Designing a nanobody against a YfcL family protein

The binder covers a largely helical surface of a YfcL family protein from Aliidiomarina. Aromatic and aliphatic side chains lie there beside exposed helix glycines, with acidic residues and a short loop nearby.

The target, possibly one domain of the full protein: MSNESAVSIIAYAEQLEPVFDHAVETGSDDELFASGYLRGHFDLIVAQCDLAGEHNPEQFWAQLDAALERSKEELNPQDRAHVQNMLTRLKDAG

The starting nanobody: QVQLQESGGGLVQPGGSLRLSCAASGSINSIGKMGWYRQTPGNQRELVATIRLRTSPYYADSLKGRFTISRENAENTVYLQMNSLKPEDTAIYYCKYIQIFLGVGHDSYWGQGTQVTVSS

Predicted complex (target, then binder):
Amino acid sequence: MSNESAVSIIAYAEQLEPVFDHAVETGSDDELFASGYLRGHFDLIVAQCDLAGEHNPEQFWAQLDAALERSKEELNPQDRAHVQNMLTRLKDAG
Amino acid sequence: QVQLQESGGGLVQPGGSLRLSCAASGSINSIGKMGWYRQTPGNQRELVATIRLRTSPYYADSLKGRFTISRENAENTVYLQMNSLKPEDTAIYYCKYIQIFLGVGHDSYWGQGTQVTVSS
């Protein structure tokens, strides 16, 4: 009856919460900025994937990468680097 | 909810100076960033300078030494001092605030823009 994998994109994203929590607990001001910036895009893409029925993490990461690329011009180079570092930590945990 | 109001634009001769102001209404925090962006005709907005409370500001390389961003916390106001102005600096200057909600995400707010024209 169900032909779905066991894990939804919501559940997948929840597994990554400790990475954000660690950044909030221990991050420098620059890391706190980057974490919050990335979190906004992350949560939006999770919501979009869920509404579309897209639960494949590979598609989620591709969409998140695209969203961050579209917005990068508003950030200075140092903030871009901090966002990329945070993104790498998320991908390594996922 | 944050609203931003720019002021201080106008017409100035080459070599002159202007001081732009961006007044924020509403709650701003120390983690978010205020910044100035400019848009010339036919081009996308480009970053000019950003500042966060208690950290060194960032400036686009081409503008170093001529532009200075500063912040007055008691007034929730960010300033852009522009010196040695050139015709190339003619643009609409926009203030932006990227607000960080720790553990939640972010929002962005733009001002309406203020015109700077450098012409004899």

Numbering runs sequentially along each chain, without an antibody numbering scheme. All structures and binding outcomes here come from computation, not experiment. Each trial makes one or more substitutions in the baseline, the best design so far, and is compared with it.

Trial 1. Q: Binder Y58, in CDR2, rests against the target's loop residue N76 and the neighbouring P77. Could you say whether Y58W is a favourable change for binding?
A: Yes, it is predicted to be favourable, and Y58W enters the baseline. Tryptophan keeps both contacts, and binder framework residue L47 now also meets target L75. The broader ring probably covers the loop and proline more fully.

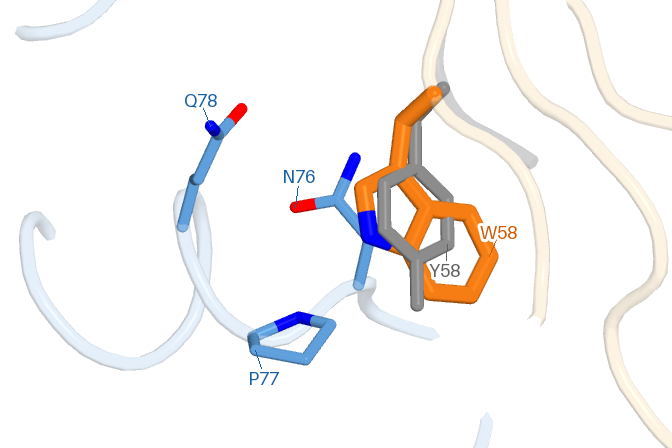
Y58W beside target N76, P77 and Q78, with the old side chain gray, the new one orange and target residues blue. The close-ups each come from a single predicted structure, whose polar contacts are dashed; the text counts only contacts that most of the models share.

Trial 2. Q: Binder I31, in CDR1, contacts target D29, L32 and F33, while I98, in CDR3, also lies against F33. True or false: I31F/I98L would cost the binder some binding.
A: True, the predicted loss is large, and the pair is dropped. The variant has no reliable binding position, so its contacts are unknown. A bulkier ring or different branching may spoil the fit around target F33, but neither substitution can be blamed separately.

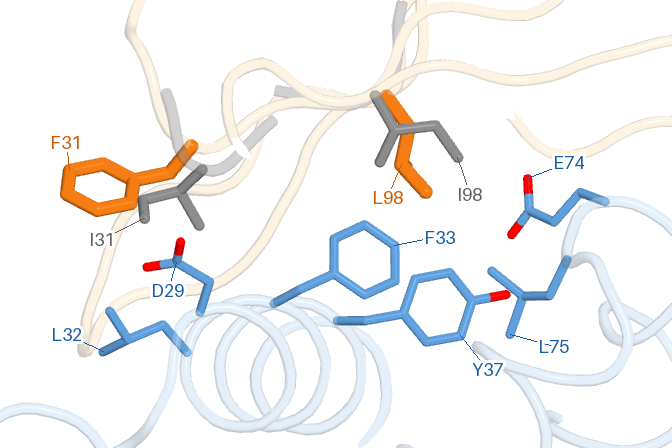
I31F/I98L with target D29, L32, F33, Y37, E74 and L75.

Trial 3. Q: In CDR3, binder H106 hydrogen-bonds to the backbone of target Y37 and sits against Y37 and G40, while S108 grazes target E74. Does H106P/S108Y leave binding unchanged?
A: No, predicted binding falls sharply, and the baseline stays. The complex cannot be modelled with confidence. Proline cannot donate that hydrogen bond and restricts the backbone, while tyrosine adds bulk, so either could be responsible.

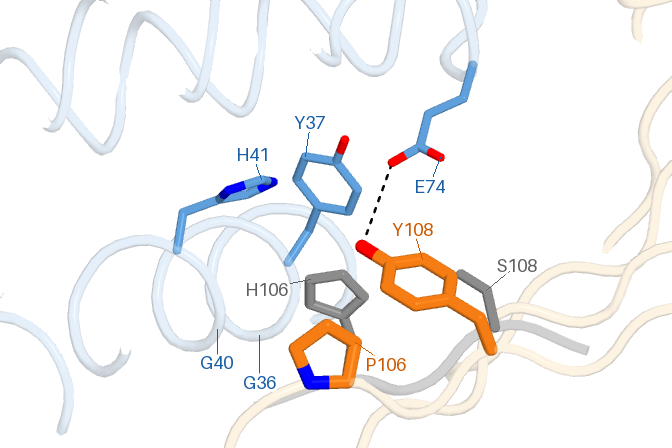
H106P/S108Y with target G36, Y37, G40, H41 and E74.

Trial 4. Q: Binder W58 covers target N76 and P77, and G105, in CDR3, lightly brushes target G36, R39 and G40. Would W58M/G105S make the binder better?
A: Probably not; it looks far worse in the prediction and is set aside. No dependable arrangement of the two proteins emerges. Losing the flat ring and adding a side chain next to the target helix are both plausible causes, which this trial cannot separate.

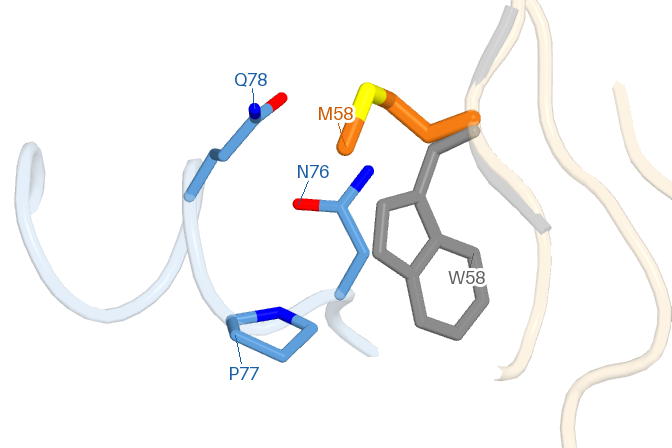
W58M, laid onto the baseline's pose, with target N76, P77 and Q78.

Trial 5. Q: Binder G105 makes only glancing contact with target G36, R39 and G40. Say whether G105Q raises binding.
A: It doesn't; it greatly lowers predicted binding and is not kept. The binder's placement becomes uncertain. Since this substitution comes alone, position 105 matters despite its faint contacts. There may be no room for a side chain, or the loop may need a bend that glycine adopts most easily.

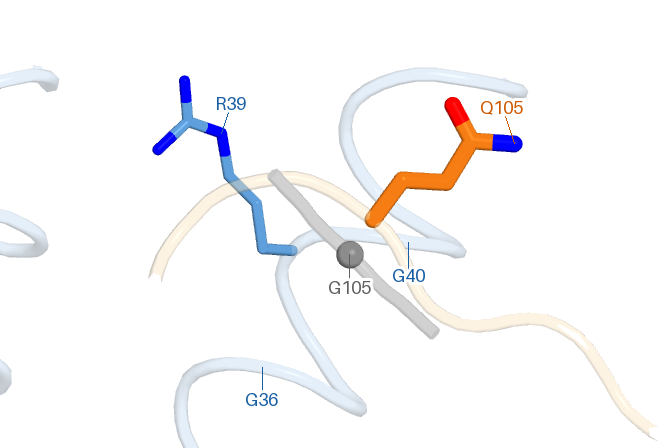
G105Q with target G36, R39 and G40.

Trial 6. Q: In CDR3, binder K96 forms a salt bridge with target E74, and I98 leans on target F33. Is K96H/I98W a favourable change?
A: No, it is predicted to be strongly unfavourable, and the baseline holds. There is no trustworthy model of the contacts. Histidine is shorter than lysine and mostly uncharged, a poor partner for glutamate, and tryptophan is much larger than isoleucine. Either might explain the loss.

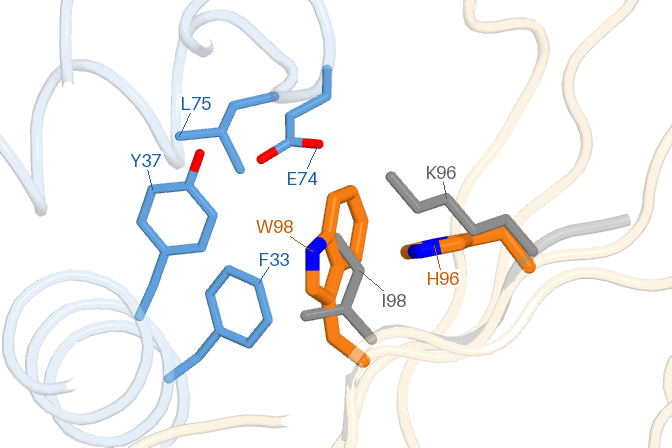
K96H/I98W with target F33, Y37, E74 and L75.

Trial 7. Q: Binder G103, in CDR3, just reaches target V24 and R39, and G105 skims target G36, R39 and G40. True or false: G103D/G105S would cost the binder some binding.
A: True, much of the predicted binding is lost, and neither substitution is kept. The binder has no well-defined position. Given trial 5, replacing G105 could be enough, so this says little about aspartate at 103.

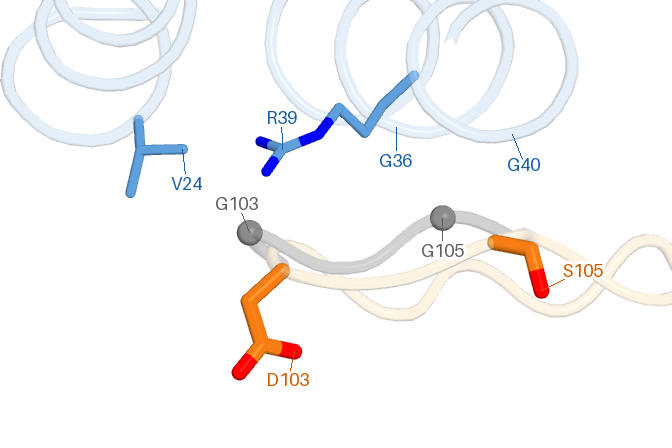
G103D/G105S with target V24, G36, R39 and G40.

Trial 8. Q: Binder G105 lies at the edge of contact with target G36, R39 and G40. Does G105T leave binding unchanged?
A: No, computed binding goes down steeply, and glycine stays. Again the complex is unresolved. Short, branched threonine fares as poorly as long, flexible glutamine, suggesting that the lack of a side chain is what suits this spot.

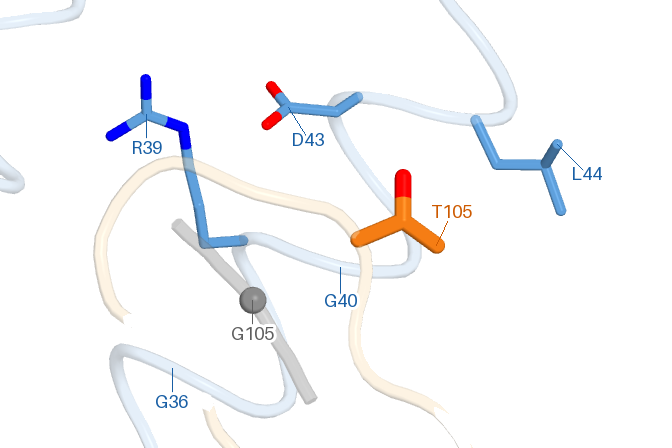
G105T with target G36, R39, G40, D43 and L44.

Trial 9. Q: Binder I98 sits against the ring of target F33. Would I98W by itself make the binder better?
A: Probably not; the prediction is far worse, so isoleucine remains. No convincing complex forms in the model, perhaps because tryptophan overfills the space beside F33. This substitution is enough to account for trial 6, leaving the effect of K96H unknown.

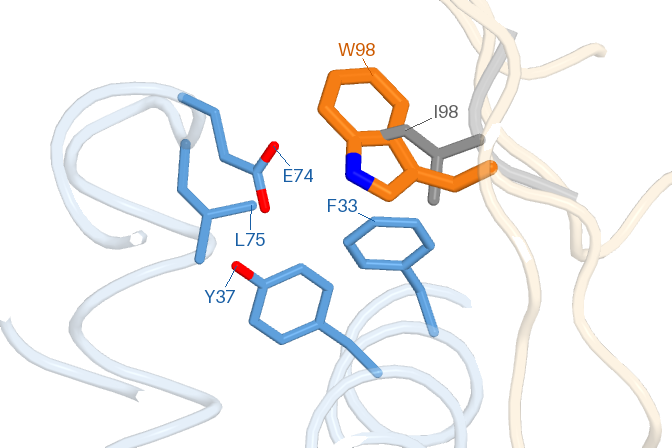
I98W with target F33, Y37, E74 and L75.

Trial 10. Q: Binder W58 lies over target N76 and P77, while G105 passes close to target G36, R39 and G40. Say whether W58L/G105R raises binding.
A: It doesn't; expected binding is much lower, and the pair is discarded. The new side chains cannot be placed reliably. Arginine may crowd the helix or repel target R39. Because other replacements of G105 are so costly alone, leucine at 58 cannot be judged here.

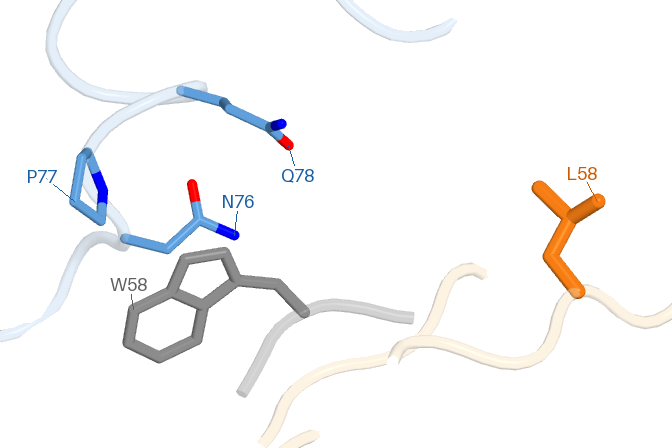
W58L, laid onto the baseline's pose, with target N76, P77 and Q78.

Trial 11. Q: Binder T50, in CDR2, hydrogen-bonds to target N76, and L102, in CDR3, contacts target L32. Could you say whether T50V/L102K is favourable?
A: No, it is predicted to be unfavourable, and the baseline is unchanged. Valine still touches N76 but lacks the hydroxyl for the hydrogen bond. Lysine reaches target V24 as well as L32, and binder I31 loses contact with target D29. The missing bond, the charge among nonpolar residues, or both may be the cost.

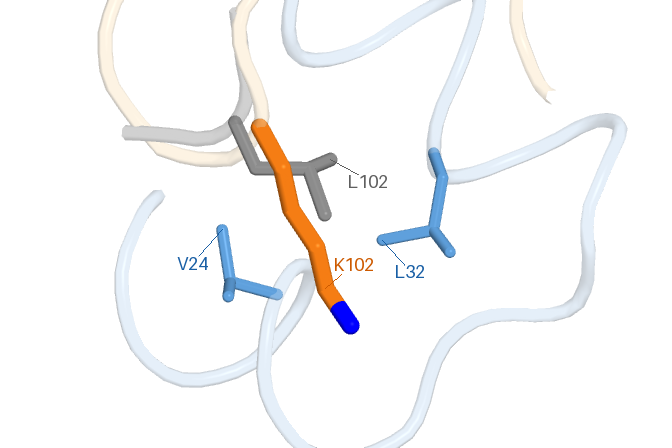
L102K with target V24 and L32.

Trial 12. Q: In CDR2, binder R54 forms a salt bridge with target D29, while S56 has no consistent target contact. True or false: R54N/S56P would cost the binder some binding.
A: False; it gains a great deal of predicted binding, and both substitutions join the baseline. Neither new residue touches the target consistently, and the salt bridge from position 54 is gone, so the contacts do not explain the gain. Proline may stiffen the loop, or asparagine may suit its turn, but neither is tested alone.

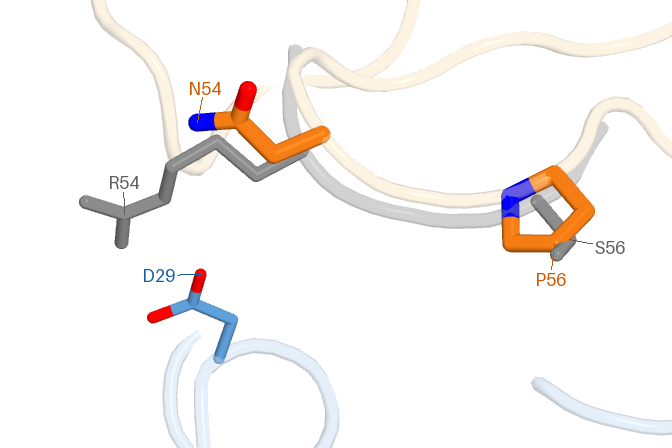
R54N/S56P with target D29.

Trial 13. Q: Binder V104, in CDR3, only grazes target R39 and D43. Does V104L leave binding unchanged?
A: Yes, predicted binding is about the same, and valine is retained. Leucine brushes the same two residues just as lightly. The position probably lies at the rim, where one more carbon makes little difference.

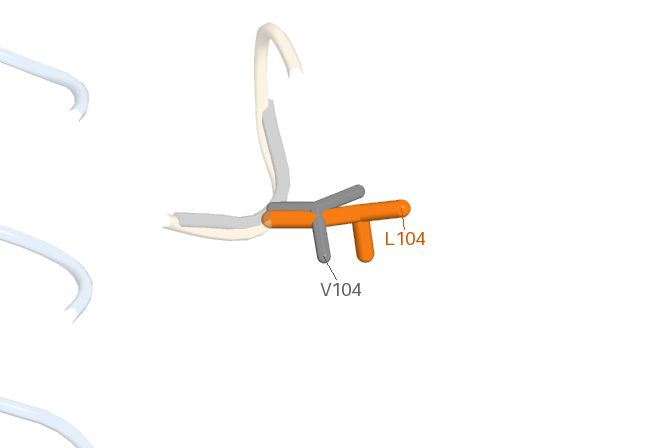
V104L, with no target residue close enough to be drawn.

Trial 14. Q: Binder L102 nestles against target L32. Would L102F make the binder better?
A: Probably not; it is modelled as far worse and is left behind. Phenylalanine still contacts L32, but binder R52, in CDR2, no longer lies against target D30. The rigid ring may shift the binder's seating, though the contacts explain so large a loss only in part.

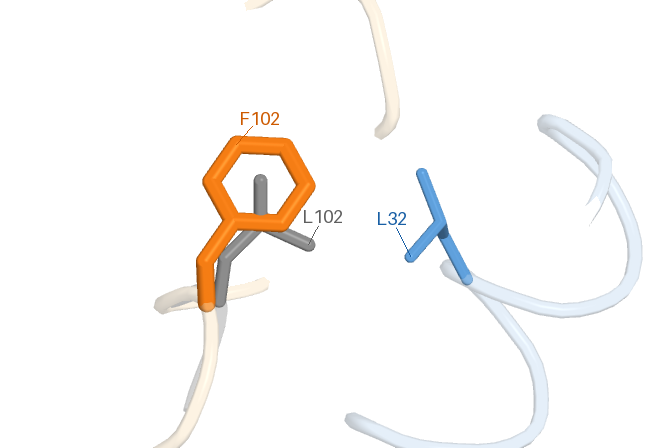
L102F with target L32.

Trial 15. Q: Binder H106 now hydrogen-bonds to the backbone of target G36 and Y37 and rests on Y37, G40 and H41. Say whether H106F raises binding.
A: It does in the prediction, and H106F is carried forward. The hydrogen bonds disappear, and phenylalanine lies against target G36, Y37, G40 and H41. The two glycines leave a flat stretch of helix exposed, and covering it with a nonpolar ring seems to outweigh the lost bonds.

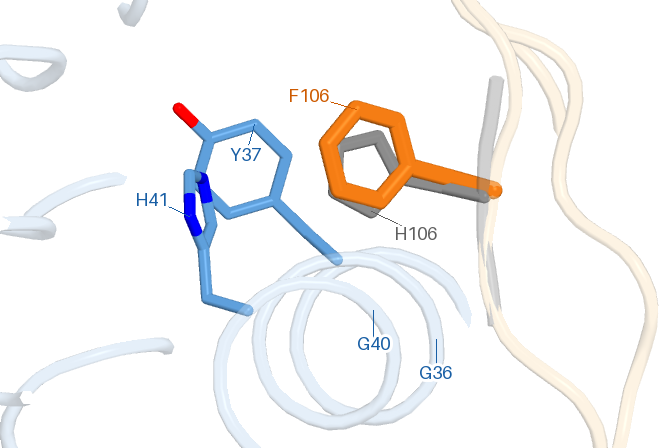
H106F with target G36, Y37, G40 and H41.

Trial 16. Q: Binder K33, in CDR1, contacts target F33 and D79, forming a salt bridge with the latter. Is K33L a favourable change?
A: It is predicted to be neutral, neither helpful nor harmful, and lysine stays. Leucine keeps only the contact with target F33. Binder R52 leaves target D29, meets F33 and takes over the salt bridge to D79, while binder I98 gains contact with target Y37. This rearrangement probably offsets the loss.

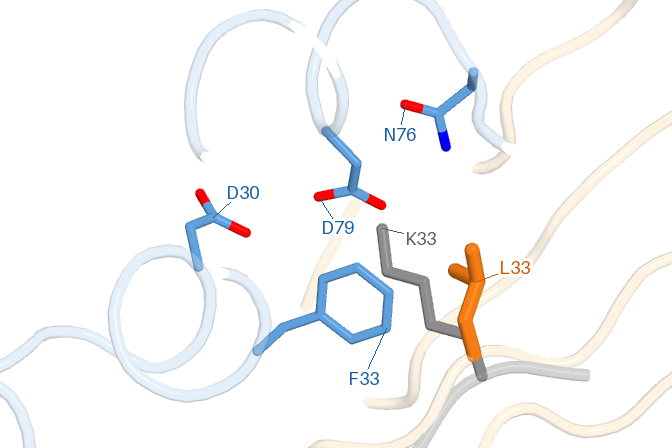
K33L with target D30, F33, N76 and D79.

Trial 17. Q: Binder G103 has only slight contact with target V24 and R39. True or false: G103K would cost the binder some binding.
A: False; predicted binding is retained at about the same level, and the baseline keeps glycine. Lysine lies against target V24 and forms a salt bridge with target D21. An exposed ion pair may do little more than repay the cost of displacing water and fixing a flexible side chain.

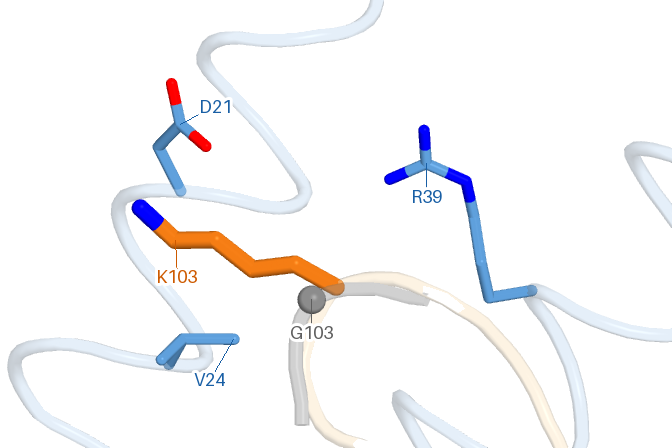
G103K with target D21, V24 and R39.

Trial 18. Q: Binder W58 spans target N76 and P77. Does W58A leave binding unchanged?
A: No, predicted binding goes down, and tryptophan stays. Alanine touches only N76, and binder L47 loses the contact with target L75 gained in trial 1. Tryptophan outranks both tyrosine and alanine, which suggests that broad coverage of this loop matters.

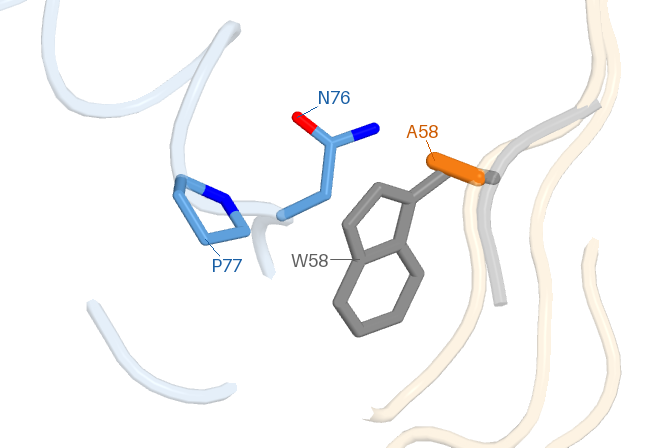
W58A with target N76 and P77.

The best design carries R54N/S56P/Y58W/H106F. It is predicted to bind far better than the starting nanobody, with a confidently modelled interface.

Its sequence: QVQLQESGGGLVQPGGSLRLSCAASGSINSIGKMGWYRQTPGNQRELVATIRLNTPPWYADSLKGRFTISRENAENTVYLQMNSLKPEDTAIYYCKYIQIFLGVGFDSYWGQGTQVTVSS

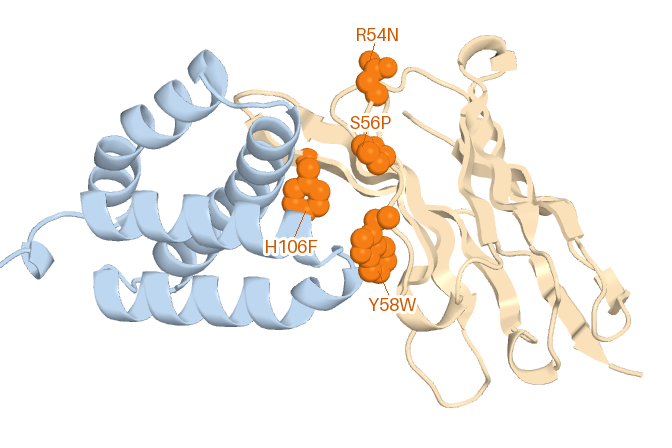
The whole final complex, with the target pale blue, the binder pale orange and the side chains that differ from the start as orange spheres.

For this target, the predictions favour aromatic rings at two places: binder W58 over target N76 and P77, and binder F106 across target G36, Y37, G40 and H41. They favour keeping the aliphatic side chains of binder I31, I98, I100 and L102 around target L32 and F33. N54 and P56 are favoured as a pair, although neither makes a lasting contact.

Polar contacts complete the modelled interface. Binder R52 pairs with target D29 and D30, K96 with target E74, and K33 with target D79, though leucine is tolerated at binder position 33. Binder T50 hydrogen-bonds to target N76, and binder framework Y37 to the backbone of target E74. Most of these are not tested individually.

The predictions argue against replacing binder G105, putting tryptophan at 98 or phenylalanine at 102, and trimming 58 to alanine. Leucine at 104 and lysine at 103 are accepted without a computed gain, so an added salt bridge is not in itself a reason to expect tighter binding.